Designing a minibinder against a DUF1844 domain-containing protein

The target was a DUF1844 domain-containing protein from unclassified candidate division Zixibacteria.

Target sequence: MAKSDEKNDDSPKNESGLLFTQLVLSFQAAAWQQMGKVPSMITGKVERNLEMAKHSIDMLGMLEEKTAGNLAESEAKYLKHALFELRMNYLEEAKKGPEKKDEAPTASAESNDAPPGEPNQP

Starting binder sequence: DDFLDSLSDGELFKMFMSLLMEIAKGNGDEETVRLVLRIIEKFPERGMPELARMMRRMFEYAVEEAEKRRQ

Folding the sequences together gives this model.
Amino acid sequence: MAKSDEKNDDSPKNESGLLFTQLVLSFQAAAWQQMGKVPSMITGKVERNLEMAKHSIDMLGMLEEKTAGNLAESEAKYLKHALFELRMNYLEEAKKGPEKKDEAPTASAESNDAPPGEPNQP
Amino acid sequence: DDFLDSLSDGELFKMFMSLLMEIAKGNGDEETVRLVLRIIEKFPERGMPELARMMRRMFEYAVEEAEKRRQ
């Protein structure tokens, strides 16, 4: 006798759509961080790791393939476009070579004359 | 905006992602949406216009999800 407590009646509406959206956005963000395009949300430092970036992108590719025919049109179009952008950026990063360009010599440009004045509010 | 300007790129992006997830759930009020848009616009100023374009697409997608949930 399978007495499973399925009191998940608060979940029937579009919960899978939300979870799918959250999953895609999370892997997309992870891939960007792993390509070094934005600092890590965990460490605050740029942590370039192209092997991990490829893994994140490949996970999204697998998701696209396994969900083919089962996505809302907007979901499928978004994922397809996101994958295209991620793959192009990955290829460009991979062409820079696996050796890291340590940007260590960011000579302090203390004499920055940064004019703030973009004319949004002069 | 003094507060946003004091945050690192990683902190801004983390805040963006957190707010984005709330928007997708349908929990984004007008102030939340305005804050997200302001955060996105900080990234071109910081030399990352391509990342900002991606963030804007992520935002639009999250809003679409929120609208579906209201129907």

All structures and mutation effects described here came from computational prediction, and none was measured.

Variant 1. D9N and E50I together sharply decreased predicted affinity relative to the starting design, the initial template. Binder Asp9, in helix 1, had rested against target Pro39, while Glu50, in helix 3, had grazed target Trp32 and Asn89. With both negative charges gone, the binder docked differently: Asn9 brushed target Leu18, Thr21 and Leu25, and Ile50 found no stable partner.

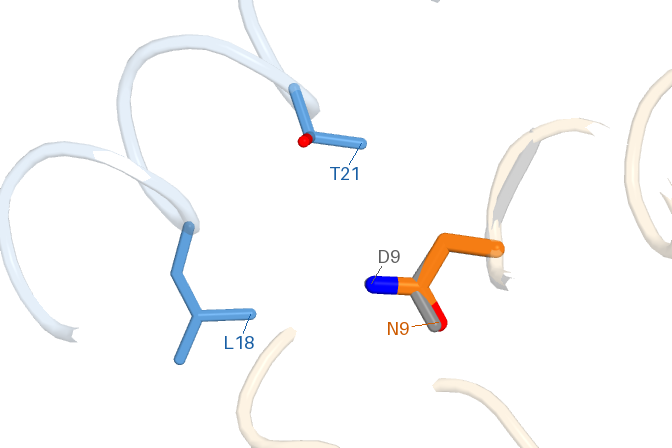
D9N near target Leu18 and Thr21, with the old binder overlaid on the new pose (old side chain gray, new orange, target residues blue). Here and below, any dashes link polar atoms that lie close in one sampled model; the text follows the consensus of the predictions, so the two can differ.

Variant 2. L20E made the binder much less likely to bind, by the model. Leu20, in binder helix 1, had packed against target Leu25, whereas the variant could not be placed with confidence. A carboxylate was probably too costly to bury against a hydrocarbon side chain.

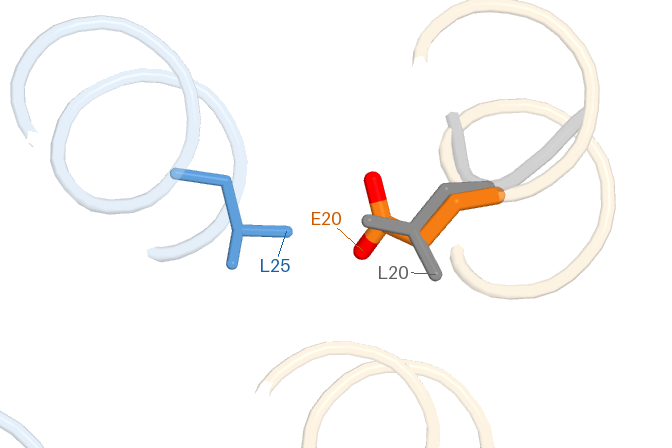
L20E and target Leu25, with the variant overlaid on the template's pose.

Variant 3. With M21W, predicted affinity decreased. Binder Met21 had lain against target Gln22 and Leu25; tryptophan kept Gln22 but exchanged Leu25 for Leu18. Binder Tyr61 also left target Leu25, and binder Glu65 stopped packing on target Thr21. The rigid ring may have disturbed this patch more than a new salt bridge, from binder Glu50 to target Lys37, could repay.

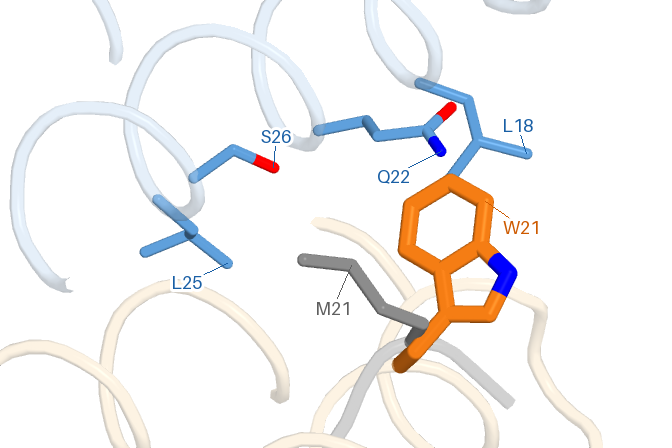
M21W with target Leu18, Gln22, Leu25 and Ser26.

Variant 4. E65H lowered predicted affinity. Glu65, in binder helix 3, had packed on target Gly17, Leu18 and Thr21 and hydrogen-bonded to the Leu18 backbone. Histidine removed a like-charge pairing with target Glu75, but lost Leu18 altogether, and binder contacts with target Met41 and Leu25 thinned. The backbone bond seemed worth more than relief from repulsion.

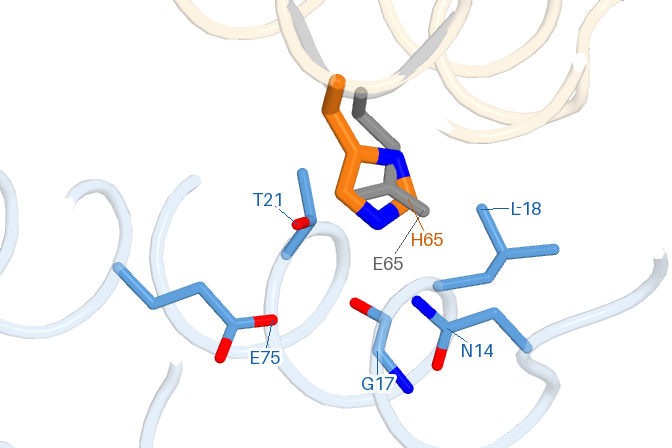
E65H with target Asn14, Gly17, Leu18, Thr21 and Glu75.

Variant 5. D9Y left the binder less likely to bind in the model. Tyrosine sat against target Pro39, as aspartate had. Aromatic rings often pack well on proline, but this one gained no new partner, and the contacts did not explain the decline.

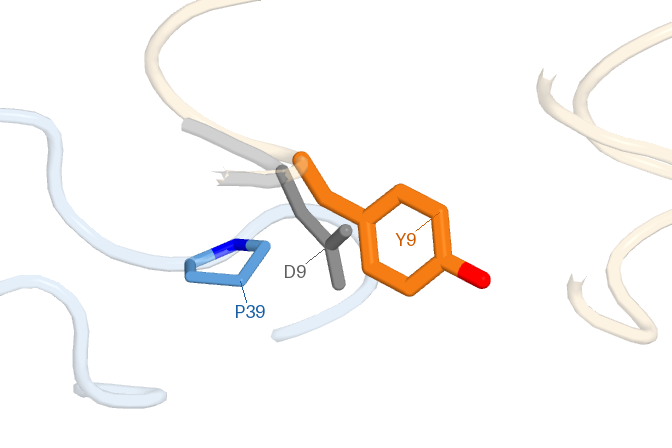
D9Y beside target Pro39.

Variant 6. After K68N, predicted affinity was essentially unchanged, and the template was kept. Lys68, in binder helix 3, had hydrogen-bonded to target Ser74, which the shorter asparagine only skimmed. That bond apparently contributed little.

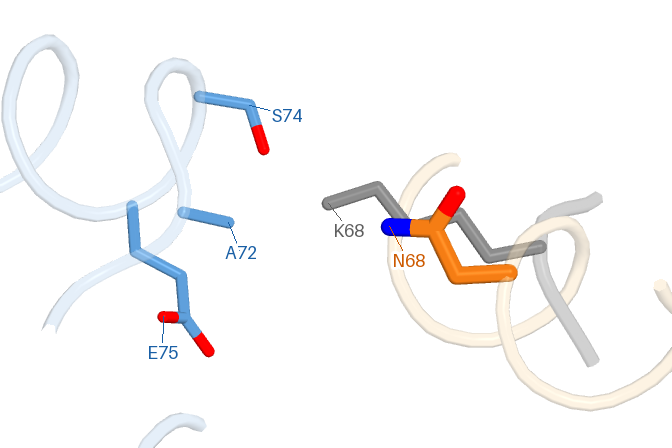
K68N with target Ala72, Ser74 and Glu75.

Variant 7. Combining M48I with Y61W caused a large decrease in predicted affinity. Binder loop residue 48 grazed target Lys37 before and after. Tyr61, in binder helix 3, had packed among target Thr21, Leu25, Glu75 and Tyr78 and hydrogen-bonded to Thr21. Tryptophan lost that bond and added Phe20 and Val24, while binder Glu65 and Arg69 lost packing on target Thr21 and Leu18, respectively. The larger ring may have displaced its neighbors, though M48I could share responsibility.

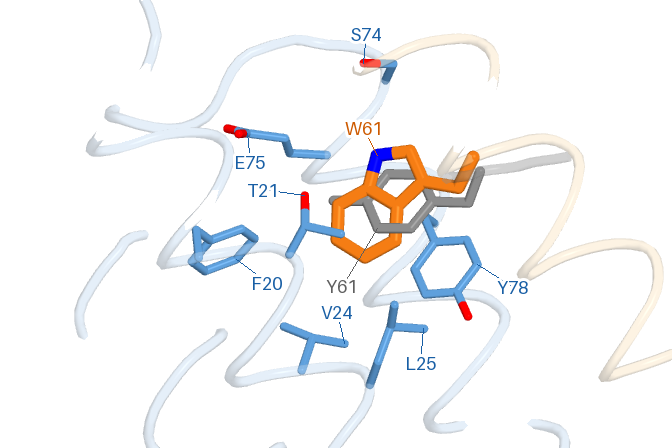
Y61W with target Phe20, Thr21, Val24, Leu25, Ser74, Glu75 and Tyr78.

Variant 8. The Y61Q and E64Q variant was far less likely to bind, by the model, which found no reliable docking arrangement. Binder Glu64 had only brushed target Ser74, so replacing the well-packed Tyr61 ring with a polar amide was the likelier cause, although the mutations were not separated.

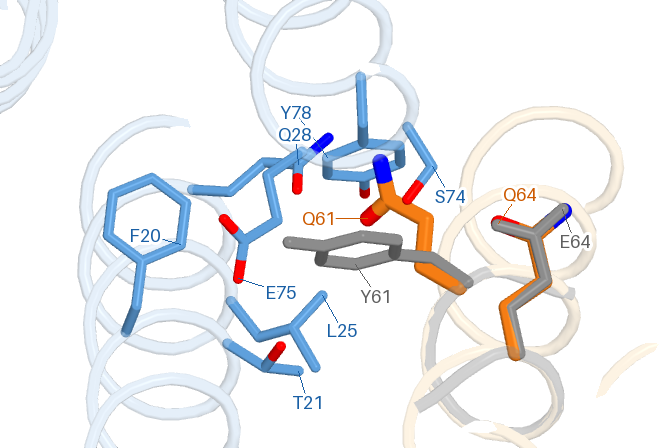
Y61Q and E64Q overlaid on the template's pose, with target Phe20, Thr21, Leu25, Gln28, Ser74, Glu75 and Tyr78.

Variant 9. L51A increased predicted affinity and became the template. Leu51, in binder helix 3, had packed on target Val38; alanine only lightly touched Trp32, Lys37 and Val38. Binder Tyr61 lost target Leu25, but binder Phe13 reached target Gln33, binder Glu50 formed a salt bridge with target Lys37, and binder Arg57 packed on target Glu85. Removing bulk plausibly let the surrounding residues settle closer to the target.

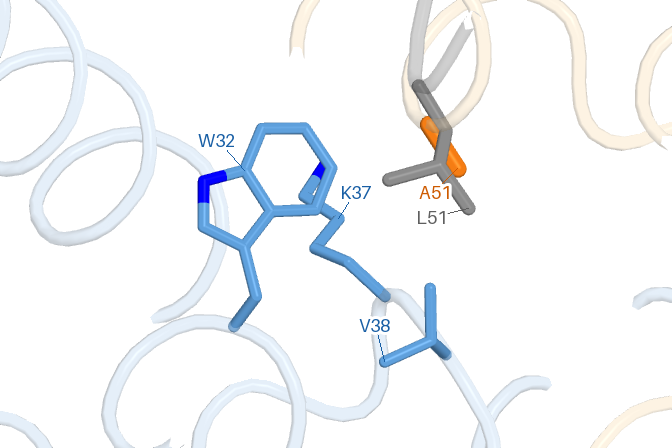
L51A with target Trp32, Lys37 and Val38.

Variant 10. Predicted affinity fell steeply with F13R and K25D, both in binder helix 1. Phe13 had packed against target Ala29, Gln33, Val38 and Met41. Arginine kept much of that packing and hydrogen-bonded to Gln33 and the backbones of Ala29 and Pro39. Binder residue 25 stayed on target Leu18, while binder Tyr61 lost its bond to target Thr21. The new bonds may not have paid for burying a charge, but the charge reversal at 25 could also have mattered.

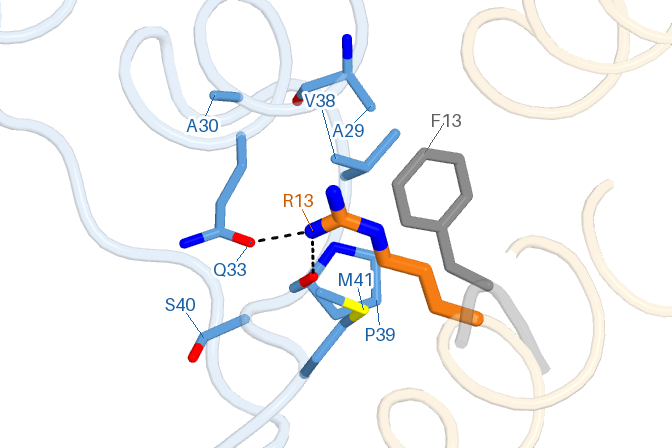
F13R with target Ala29, Ala30, Gln33, Val38, Pro39, Ser40 and Met41.

Variant 11. M54A with Y61F raised predicted affinity, and both joined L51A in the template. Binder residue 54 still packed on target Trp32 as alanine. Phe61 gave up the hydrogen bond to target Thr21, but added Phe20, Val24 and Leu25 to its packing on Thr21, Glu75 and Tyr78. Binder Phe43 and Met48 now met target Val38, although binder Arg57 left target Glu85. Less bulk at 54 and a ring without a hydroxyl at 61 may each have improved the fit; neither was tested alone.

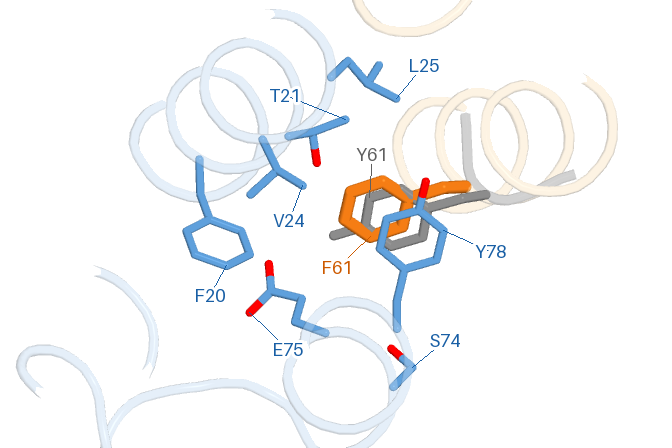
Y61F with target Phe20, Thr21, Val24, Leu25, Ser74, Glu75 and Tyr78.

Variant 12. By the model, M58N made binding much less likely. Met58, in binder helix 3, had packed on target Leu25 and Gln28. Asparagine kept Leu25 and hydrogen-bonded to Gln28 and Tyr78, but binder Phe43 and Arg57 lost target Val38 and His81, respectively. Polar bonds were apparently a poor substitute for methionine's longer, nonpolar side chain.

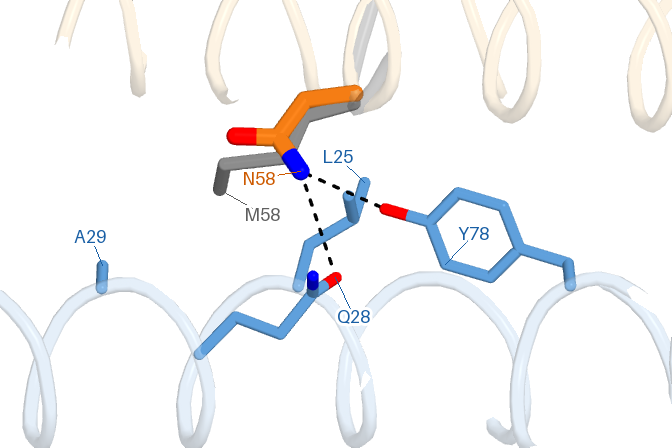
M58N with target Leu25, Gln28, Ala29 and Tyr78.

Variant 13. K14E decreased predicted affinity. In binder helix 1, lysine and glutamate both lay against target Met41, so the contacts offered no explanation. Added negative charge may have been unfavorable near this acidic target.

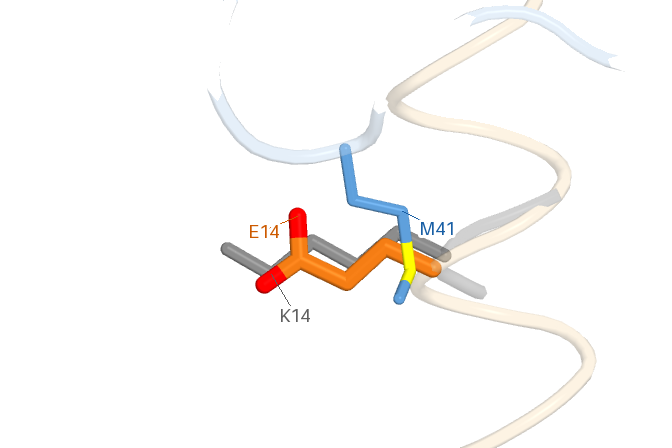
K14E beside target Met41.

Variant 14. A large drop in predicted affinity followed M48L and K68E. Binder residue 48 moved from target Val38 to Pro39, binder Phe43 also left Val38, and binder Glu50 lost its packing on target Trp32. Glu68 preserved the hydrogen bond to target Ser74. Either looser packing around Val38 or an extra negative charge near target Glu75 could have been responsible.

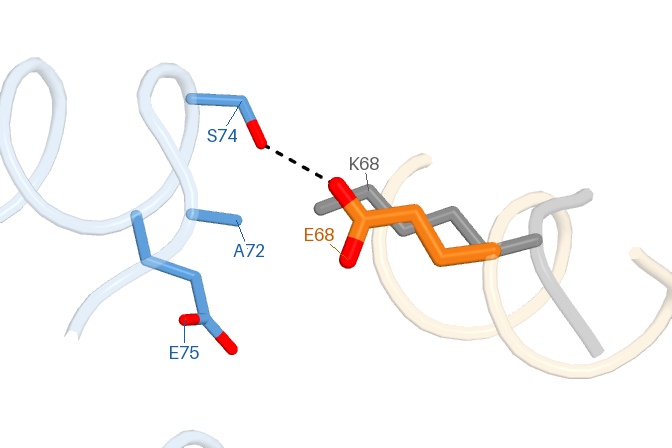
K68E with target Ala72, Ser74 and Glu75.

Variant 15. L20Y made the binder far less likely to bind, according to the model. Where leucine had packed on target Leu25, tyrosine yielded no dependable complex. Together with L20E, this suggested that the position needed a nonpolar side chain of about leucine's size.

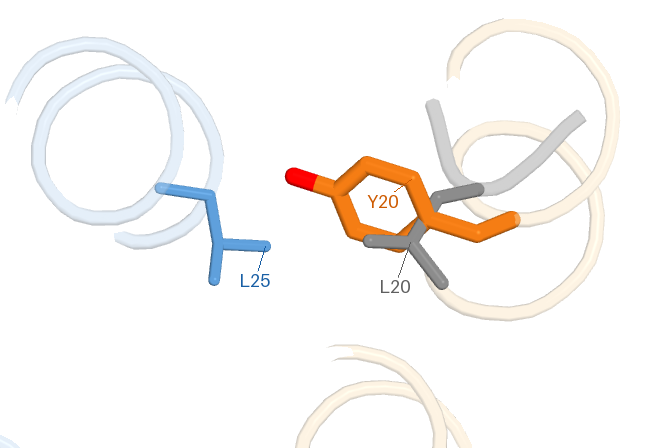
L20Y and target Leu25, with the variant overlaid on the template's pose.

Variant 16. K14L and F61L greatly reduced predicted affinity. Binder Leu14 remained on target Met41. Leu61 kept target Thr21, Leu25 and Tyr78 but no longer reached Phe20, Val24 or Glu75, and binder Phe43 and Met48 came off target Val38. Leucine probably underfilled the ring's pocket, though losing Lys14 may have contributed, as K14E suggested.

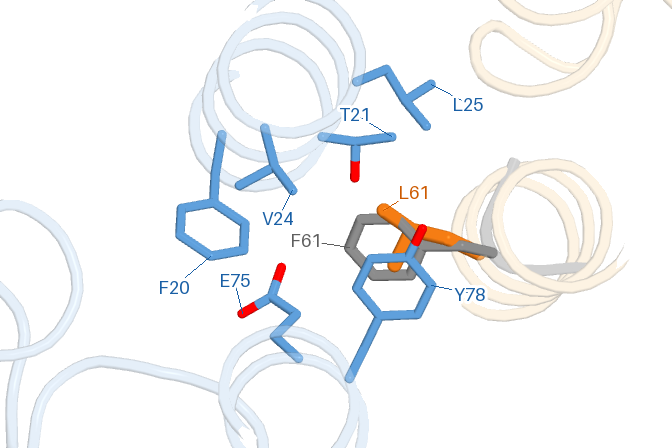
F61L with target Phe20, Thr21, Val24, Leu25, Glu75 and Tyr78.

Variant 17. With F61R and E65N, predicted affinity decreased. The binder adopted a different pose, in which neither new residue held a consistent target contact. Losing both the Phe61 packing and the Glu65 hydrogen bonds to target Leu18 and Thr21 presumably removed the anchor for this end of helix 3.

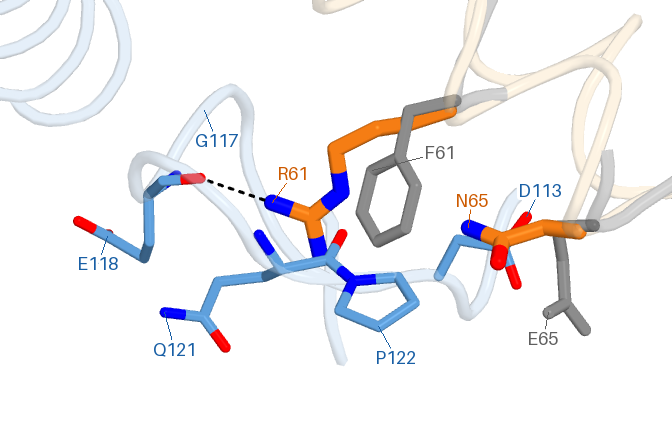
F61R and E65N, with the old binder overlaid on the new pose and target Asp113, Gly117, Glu118, Gln121 and Pro122 drawn.

Variant 18. R57T was less likely to bind than the template, by the model. Arg57, in binder helix 3, had packed on target His81, whereas threonine merely grazed Tyr78. The binder gained contacts with target Ala29 and Asn14, but its Phe43 and Met48 left target Val38, and its Glu50 left target Trp32. Arginine's reach may have helped hold the helix in position.

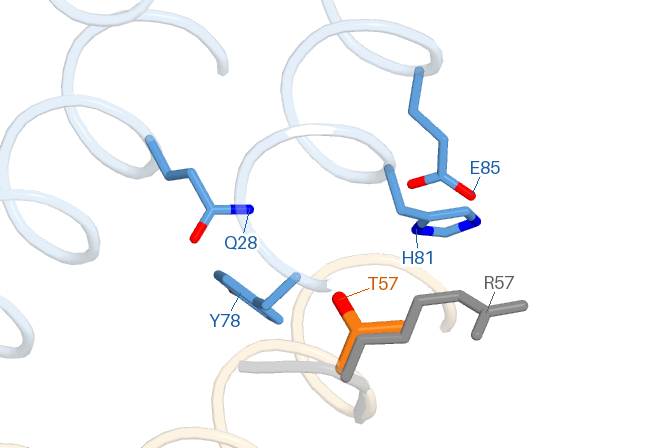
R57T with target Gln28, Tyr78, His81 and Glu85.

Variant 19. R57L and E65L decreased predicted affinity substantially. Binder Leu57 packed on target Glu85 instead of His81. Leu65 touched target Thr21 and Glu75, but lost Gly17, Leu18 and glutamate's hydrogen bonds. Packing on target Val38 and Trp32 also thinned, despite new contacts with Pro39 and Asn14. Both mutations may have contributed, since R57T and E65H had each been unfavorable alone.

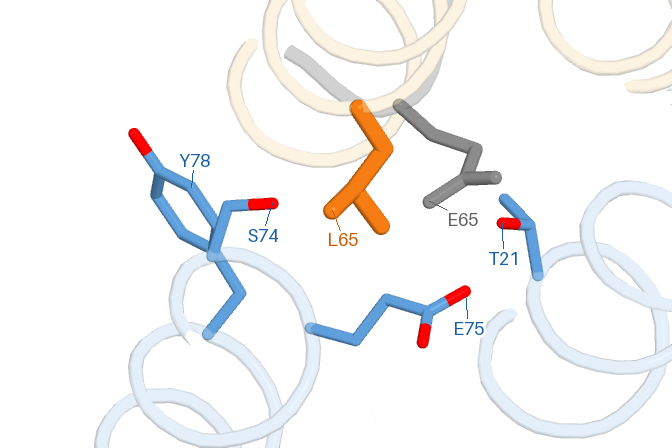
E65L with target Thr21, Ser74, Glu75 and Tyr78, the old binder overlaid on the new pose.

The best design overall was variant 11, carrying L51A, M54A and Y61F. Its interface was modelled with confidence, and its predicted affinity exceeded that of the starting design.

Final binder sequence: DDFLDSLSDGELFKMFMSLLMEIAKGNGDEETVRLVLRIIEKFPERGMPEAARAMRRMFEFAVEEAEKRRQ

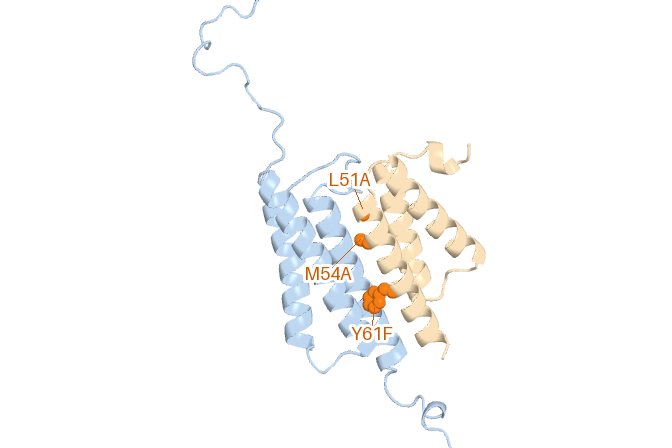
The final complex, with the target pale blue, the binder pale orange and side chains that differ from the start as orange spheres.

The predictions favored a nonpolar center around target Leu25, covered by binder Met17, Leu20, Met21, Met58 and Phe61. Leucine suited position 20 and methionine suited 21 and 58. The best design had phenylalanine at 61, reaching target Phe20, Val24 and Tyr78, and at 13, beside target Val38 and Met41, although both positions were only ever mutated alongside another. Near target Trp32 and Val38, alanine was favored at binder position 51, and possibly at 54.

Around this center, the predictions favored binder Glu65 for its hydrogen bonds to target Thr21 and the Leu18 backbone, Arg57 for its reach to target His81, and retention of Asp9 and Lys14. Binder position 68 tolerated asparagine. They argued against bulky rings at 20 or 21, polar or charged residues in the nonpolar center even when these made new hydrogen bonds, and changes that pulled the binder away from target Val38.